Mutating a minibinder against pseudoazurin

The target was pseudoazurin.

Target sequence: MTTKNLLALAFLAACSLAFAKDYEIKMLNKGAEGPMVFEPAFVHIQPGDTITFVATDPTHNARSVVIPAGAEKFQTPQTMMRNKGEKFTIKPNKEGVYVYECIPHTPMGMVGIFQVGKATNAAAINDGIFKQPKAKERLNKYIQQIKK

Starting binder: QSLYDRLLEKMEGMSEEDAARYVRRFVARNPNPTERMQAASAYVYIMAAKGDEERGKELAQELLEQL

Modelled complex:
């Protein structure tokens, strides 16, 4: 390979790595799975990607319940409970599995998971995270999607 | 003004005991499953704001299971 060819390959690799992806999660009164859902309820992202919560329907929030060691807790702003269409973006940099809930709708099963890179804390992820039967039921379905 | 917002305004000034009594009565009198869910969720929000969200979730689950 010539010096120009090596520089071109490095540039293309750097360009592909420089494009972070944003993953929207809608907060819904009703979705494909039933009432009170995050859609998608499971997403696998890479370090450097972002998650954007969308108040597609009002009355919902998203608060972290389980996070990887060294990760930052998050909660969507209270204004999203009332402001349809409001968005809130996080950049979860620590690898691992993040479990979150809608506080008023956890009894109806409104919970979700996202995974950043490797599932470093997979052993901590089980349905015992929630007390409510519907939340346990939905969480168990999402746990099956975790990539090891 | 939505039912959810009306229920929040009604319960926000109540004690925890009074809010629990109010939501139990509302659900007992209202056969509509969607309105029962809205009442249960508004109650959980009120209890979370008071620092007792787990008690709120317990009653909300009980109310939803009575259907």
């Amino acid at each position: 390979m010539t010096t120009k060819n090596l520089l071109a390959l490095a540039f293309l690799a750097a360009c592909s790595l420089a494009f972070a992806k944003d993953y929207e999660i809608k907060m819904l009164n009703k979705g494909a799975e039933g009432p009170m859902v995050f859609e998608p309820a499971f997403v696998h992202i890479q370090p450097g990607d972002t998650i954007t919560f969308v108040a597609t329907d009002p009355t919902h929030n998203a608060r972290s319940v389980v996070i990887p060691a060294g990760a930052e807790k998050f909660q969507t702003p209270q204004t999203m409970m009332r402001n349809k269409g409001e968005k809130f973006t996080i950049k979860p940099n620590k690898e691992g599995v993040y479990v979150y809930e809608c506080i008023p709708h956890t009894p109806m099963g409104m919970v979700g998971i996202f995974q950043v890179g490797k599932a470093t804390n997979a052993a901590a992820i089980n349905d015992g995270i929630f007390k409510q039967p519907k939340a346990k039921e939905r969480l168990n379905k999402y746990i099956q999607q975790i990539k090891k | 003004q939505s039912l959810y917002d009306r229920l929040l305004e009604k319960m926000e000034g109540m004690s925890e005991e009074d809010a629990a009594r109010y939501v139990r009565r509302f659900v007992a009198r209202n056969p509509n499953p969607t309105e029962r869910m809205q009442a249960a969720s508004a109650y959980v929000y009120i209890m979370a704001a008071k620092g007792d969200e787990e008690r709120g979730k317990e009653l909300a689950q009980e109310l939803l299971e009575q259907l």

All structures here were generated by a model, and their effects on binding were predicted, not measured.

The first step made the binder mutations M37->Y and S41->T, in helix 3. M37 had rested against target P35, M36 and M108, while S41 touched target P104 and hydrogen-bonded to H105. The pair was expected to hurt binding greatly. T41 preserved serine's contacts, but Y37 reached only target M108, suggesting that a rigid ring fitted this patch less well than flexible methionine.

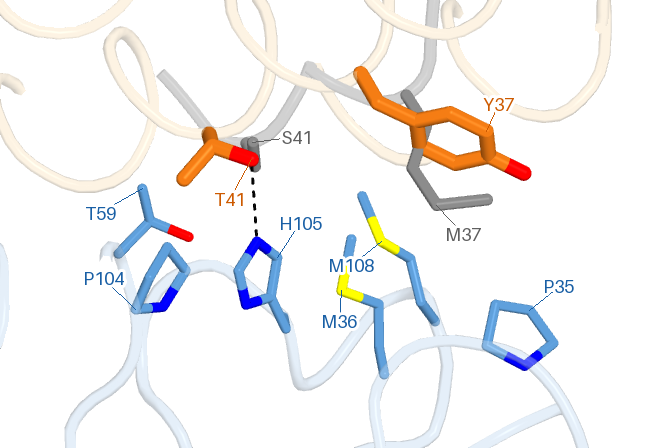
M37->Y and S41->T near target P35, M36, P104, H105 and M108, with old side chains gray, new ones orange and target residues blue. Here and below, any dashes link polar atoms that lie close in one sampled model; some don't hold up in repeat predictions, and the text doesn't count them.

From the start again came M37->I and L64->W. M37 had spanned target P35, M36 and M108, and L64, in helix 4, had met target P107 and M108. This was a poorer predicted binder. Both replacements touched only M108, and other contacts shifted, perhaps because the new shapes displaced the helices.

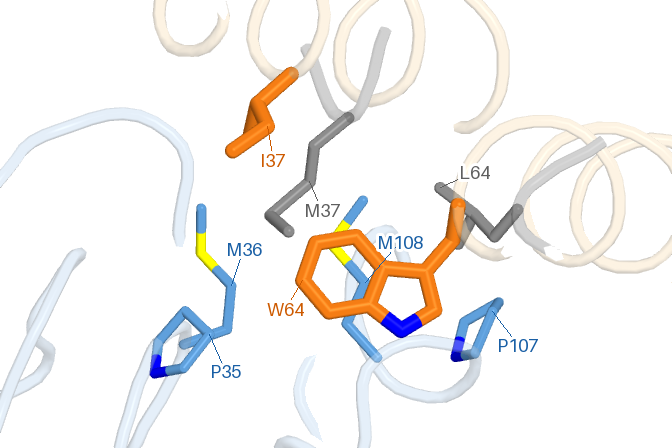
M37->I and L64->W beside target P35, M36, P107 and M108.

Step three combined E54->H and K57->E in helix 4. E54 had grazed target K131 and Q132; K57 had formed a salt bridge with target E101 and lain along I103, P107 and Q132. Predicted binding diminished sharply. The variant could not be placed reliably, though an acid facing target E101 would plausibly be repelled.

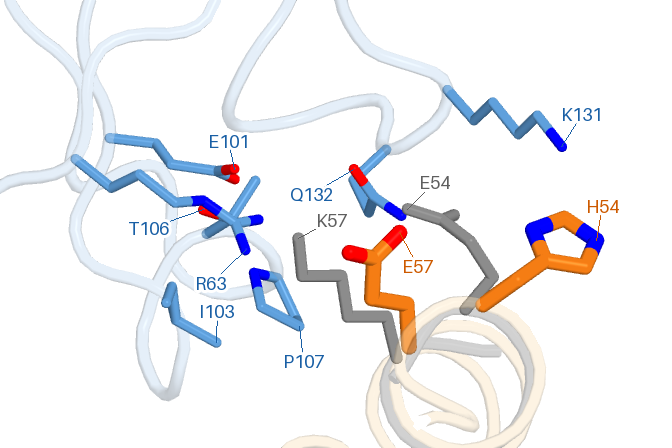
E54->H and K57->E, overlaid on the earlier pose, near target E101, K131 and Q132.

Next were S41->T, at the hydrogen bond to target H105, and K57->V, at the salt bridge to target E101. The result was a much poorer predicted binder, with no dependable bound structure. Valine lacks lysine's charge and reach, a possible explanation, although threonine may have contributed.

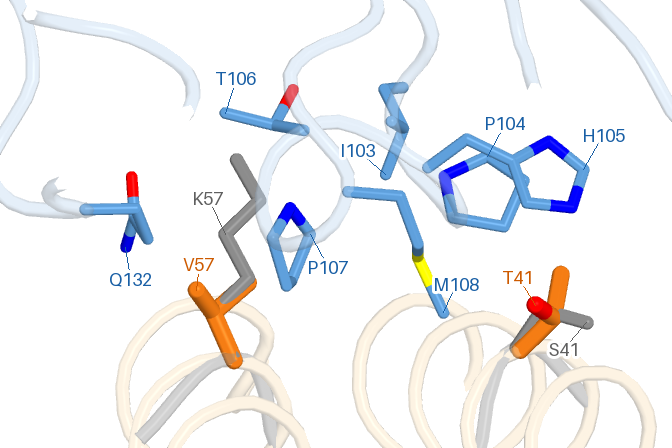
S41->T and K57->V, overlaid on the earlier pose, near target I103, P104, H105 and P107.

Step five made E53->F and L64->R. E53, in helix 4, had formed a salt bridge with target R63, and L64 had covered target P107 and M108. These mutations were expected to hurt badly. The binder's placement was uncertain, but losing a charge pair while putting a charge on a nonpolar patch could have been costly.

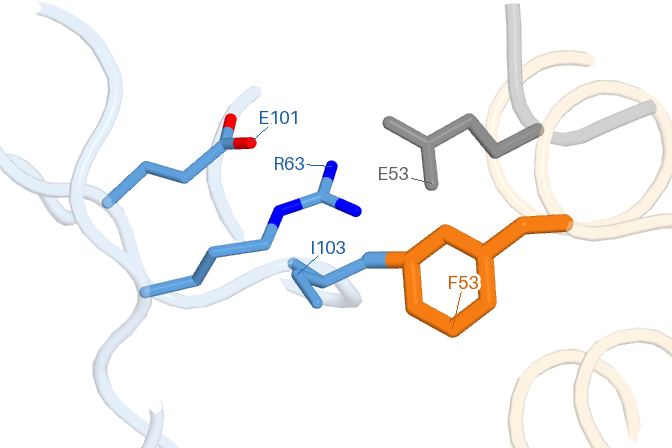
E53->F beside target R63, E101 and I103.

Then came D5->P in helix 1, which had no stable target contact at that position, and V44->I in helix 3, where valine had touched target P104. The pair was predicted to diminish binding greatly. I44 reached target I103, P104 and P107, while binder A60 lost P107. Those contacts hardly explained the drop; proline may have disturbed helix 1.

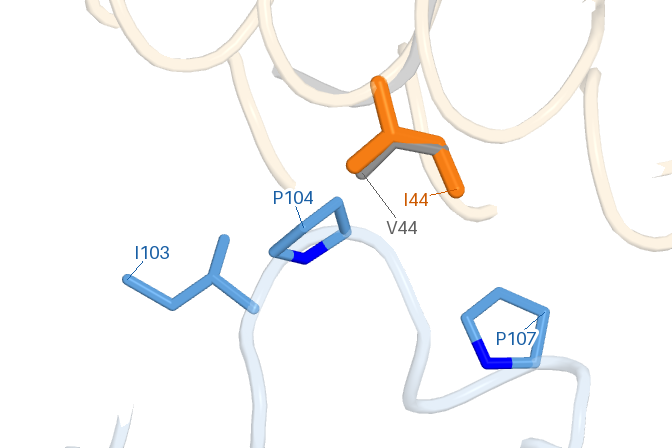
V44->I against target I103, P104 and P107.

Step seven tried V44->M and Y45->W. V44 had met target P104, while Y45 had hydrogen-bonded to target Q78 and leaned on M81. This made a poorer predicted binder. M44 added target P107, and W45 lay against target T59, M81 and R82, without the hydrogen bond. Binder S41 and K57 lost some packing, as though the extra bulk held the surfaces apart.

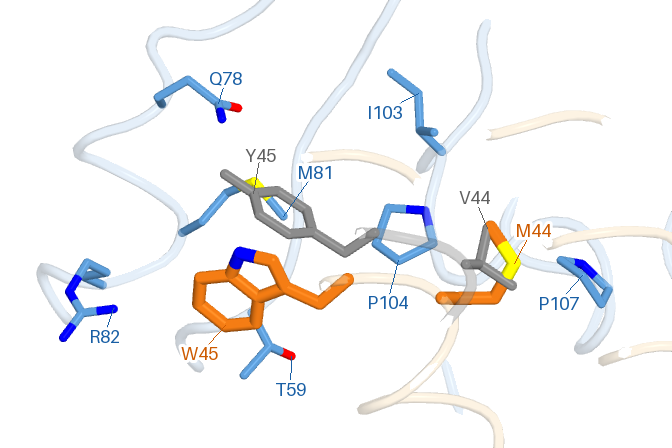
V44->M and Y45->W among target T59, Q78, M81, R82, P104 and P107.

Y45->R followed, again at the contact with target Q78 and M81, along with A60->S in helix 4, where alanine had sat on target P107. Binding was expected to suffer greatly. R45 retained only M81, S60 stayed on P107, and binder S41 slipped off target P104. Greater polarity may have suited these nonpolar partners poorly.

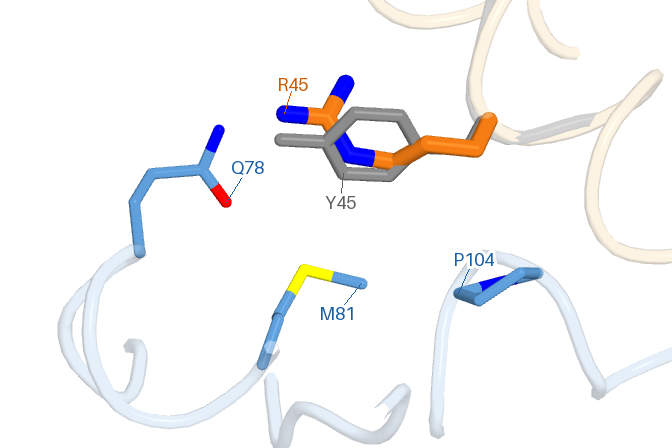
Y45->R near target Q78, M81 and P104.

Step nine paired Y45->D with E65->K, replacing the tyrosine at target Q78 and M81 and a helix 4 glutamate that brushed target P133. The change was predicted to diminish binding. D45 scarcely reached M81, K65 found no lasting partner, and binder S41 again lost target P104. Aspartate was probably too short and polar to cover the methionine.

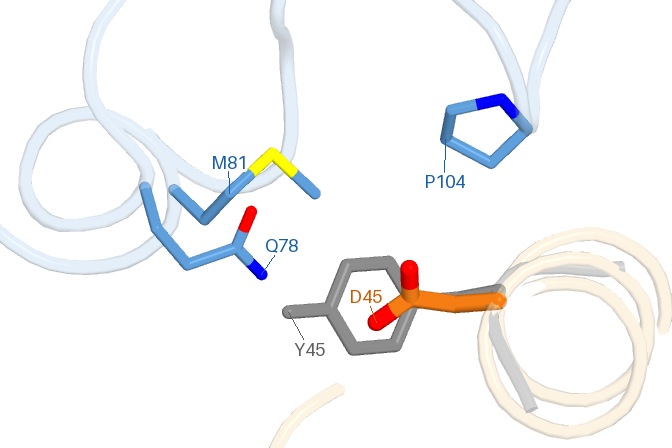
Y45->D near target Q78, M81 and P104.

Next came L8->V, at a helix 1 position without steady target contact, and L64->D, over target P107 and M108. This was a far poorer predicted binder. D64 only skimmed that patch, while binder M37 lost target P35 and binder S41 lost target P104. The acid likely removed a hydrophobic anchor, though valine could have altered the binder's own packing.

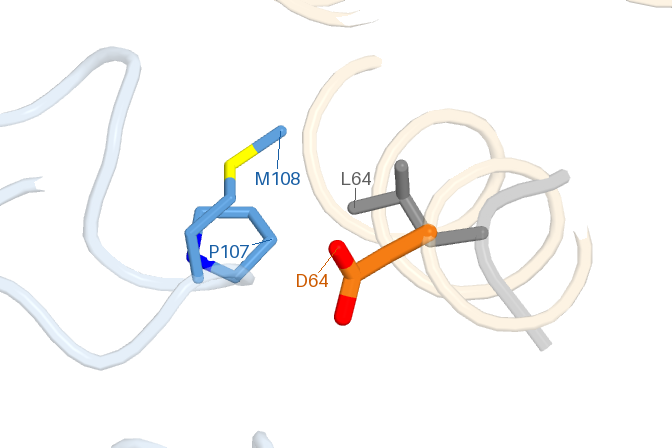
L64->D beside target P107 and M108.

Step eleven made S41->L and L64->R, where serine had met target P104 and H105, and leucine target P107 and M108. Together they were expected to hurt severely. No trustworthy arrangement emerged, so crowding at position 41 and a misplaced charge at 64 remained conjectures.

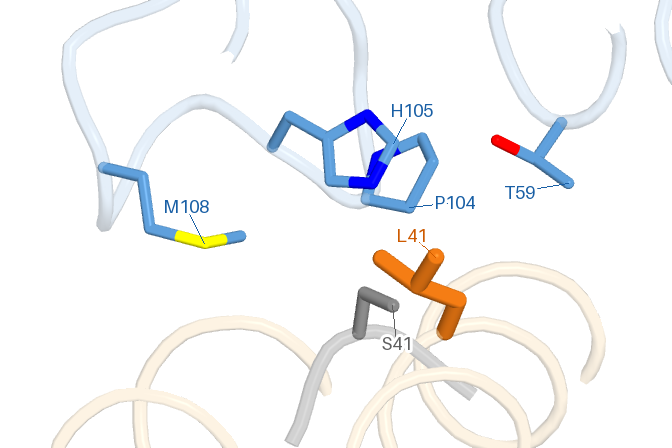
S41->L near target T59, P104, H105 and M108.

E54->D and Q61->R came next, in helix 4. E54 had lightly touched target K131 and Q132, and Q61 had rested on target P133. Predicted binding fell steeply. The complex could not be modelled with confidence; a long, positive arginine may have been unwelcome on the target loop carrying K131.

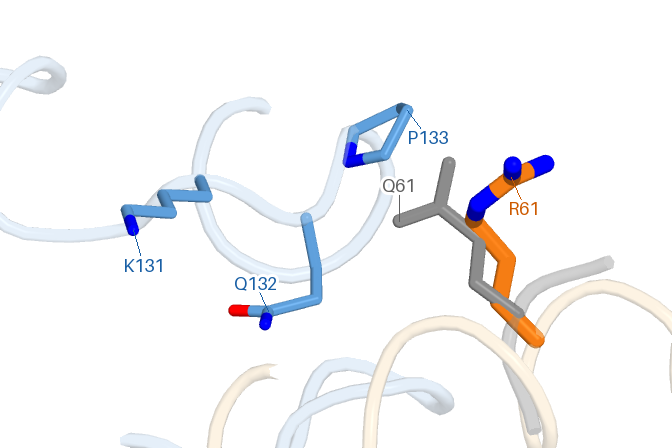
Q61->R beside target K131, Q132 and P133.

With the starting design still the incumbent, step thirteen made T34->D and Y45->M in helix 3. T34 had no regular target partner, while Y45 had engaged target Q78 and M81. The pair was predicted to boost binding and became the incumbent. M45 gave up the hydrogen bond but nestled against target M81, I103 and P104, and binder V44 gained I103. A flexible hydrophobic chain probably fitted better, although D34, still without a target partner, could have helped indirectly.

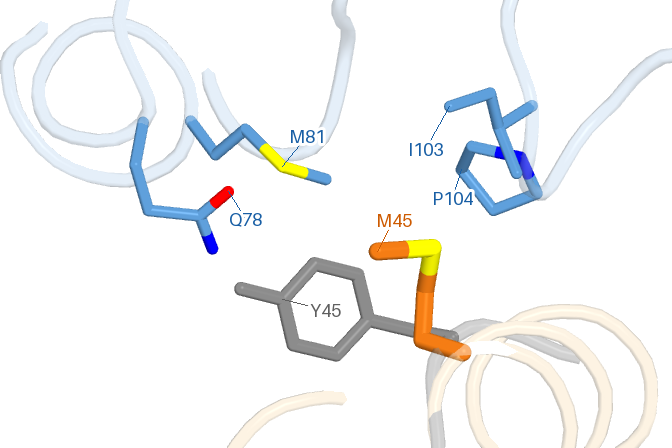
Y45->M among target Q78, M81, I103 and P104.

On that background came M45->E and A60->N. M45 had covered target M81, I103 and P104, and A60 target P107. They were expected to hurt. E45 formed a salt bridge with target R82, and N60 hydrogen-bonded to the backbone of target P104. However, the methionine's packing vanished, and binder Q61 and L64 lost target P133 and P107, respectively. The new polar bonds apparently did not repay that loss.

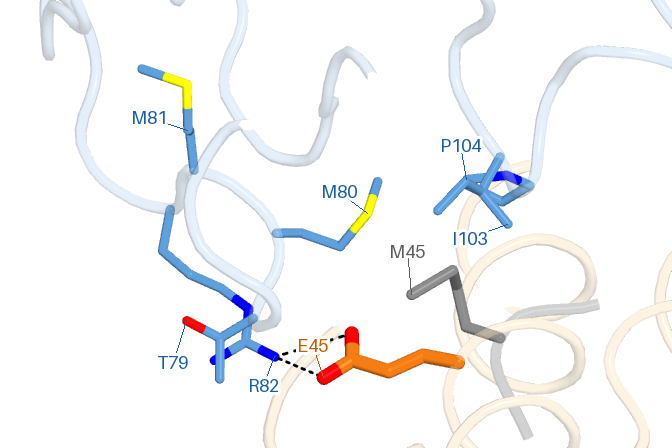
M45->E near target M81, R82, I103 and P104.

Step fifteen tried Y4->E and E58->S. Y4, in helix 1, had lain on target T59; E58, in helix 4, had no persistent contact. The variant was a poorer predicted binder than the incumbent. E4 hydrogen-bonded to target H105, but binder S41 stopped packing there, and binder M45 left target M81 and I103. Again, lost packing seemed to outweigh a polar gain.

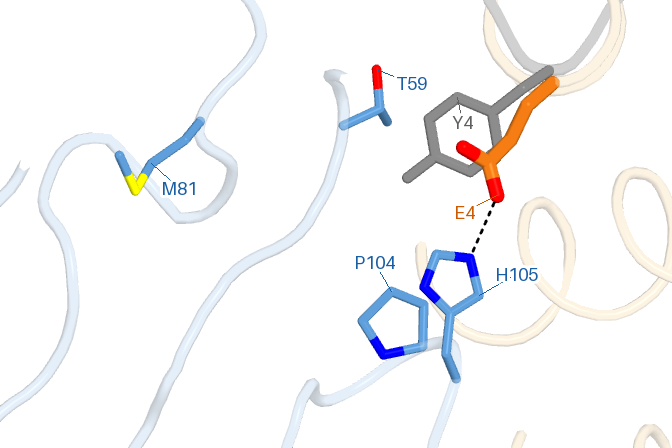
Y4->E near target T59, M81, P104 and H105.

Step sixteen combined G13->A, at a loop position with no steady target contact, and S41->G, removing the side chain that touched target P104 and hydrogen-bonded to H105. This was expected to help, and both mutations were kept. A13 found no stable partner, and G41 only grazed target P104, H105 and M108, so the contacts offered no clear explanation. Glycine may have eased a tight fit, or alanine may have steadied the loop.

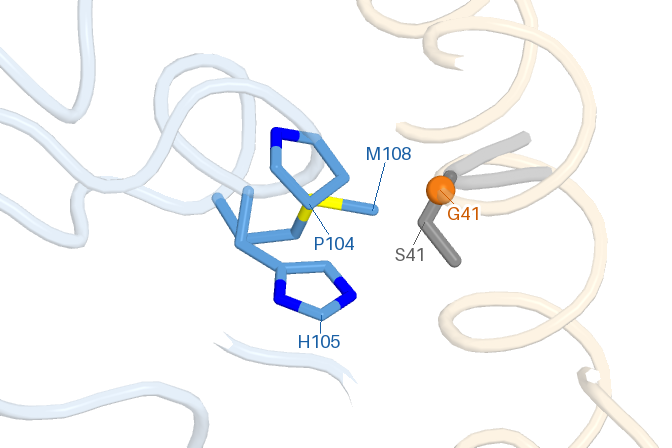
S41->G beside target P104, H105 and M108.

The best design therefore carried G13->A, T34->D, S41->G and Y45->M. It was a far better predicted binder than the start, with a confidently modelled interface.

Final binder: QSLYDRLLEKMEAMSEEDAARYVRRFVARNPNPDERMQAAGAYVMIMAAKGDEERGKELAQELLEQL

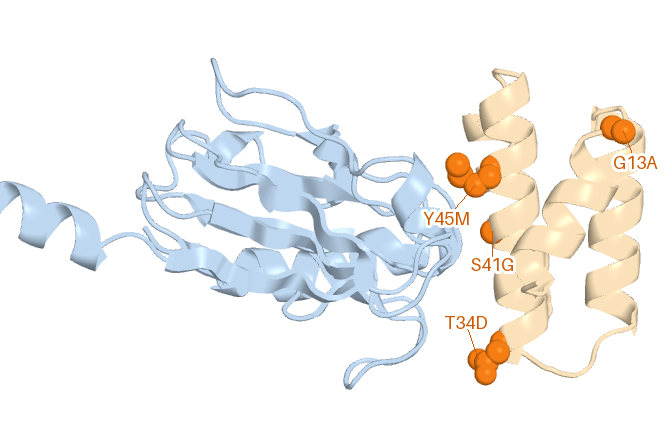
The final complex, with the target pale blue, the binder pale orange and side chains differing from the start as orange spheres.

Overall, the predictions favored close nonpolar packing on the target's methionines and prolines. That meant binder methionine at 37 for target P35, M36 and M108, valine at 44 for target I103 and P104, and methionine at 45 for those same residues and target M81. On helix 4, it meant a small alanine at 60 for target P107 and leucine at 64 for target P107 and M108. Position 41 fared best with very little bulk.

Around that core, the predictions favored keeping an acid at binder 53 for target R63 and a long positive chain at 57 for target E101. In the final model, binder Y4 also rested on target T59, binder Q61 met target Q132 and P133, and binder D5 formed a salt bridge with target R82.

The predictions disfavored designs with charges at binder 45 or 64, larger residues at 41 or 44, proline in helix 1, or polar bonds gained at the expense of packing. Because every step changed two residues, each single-position preference remained an inference.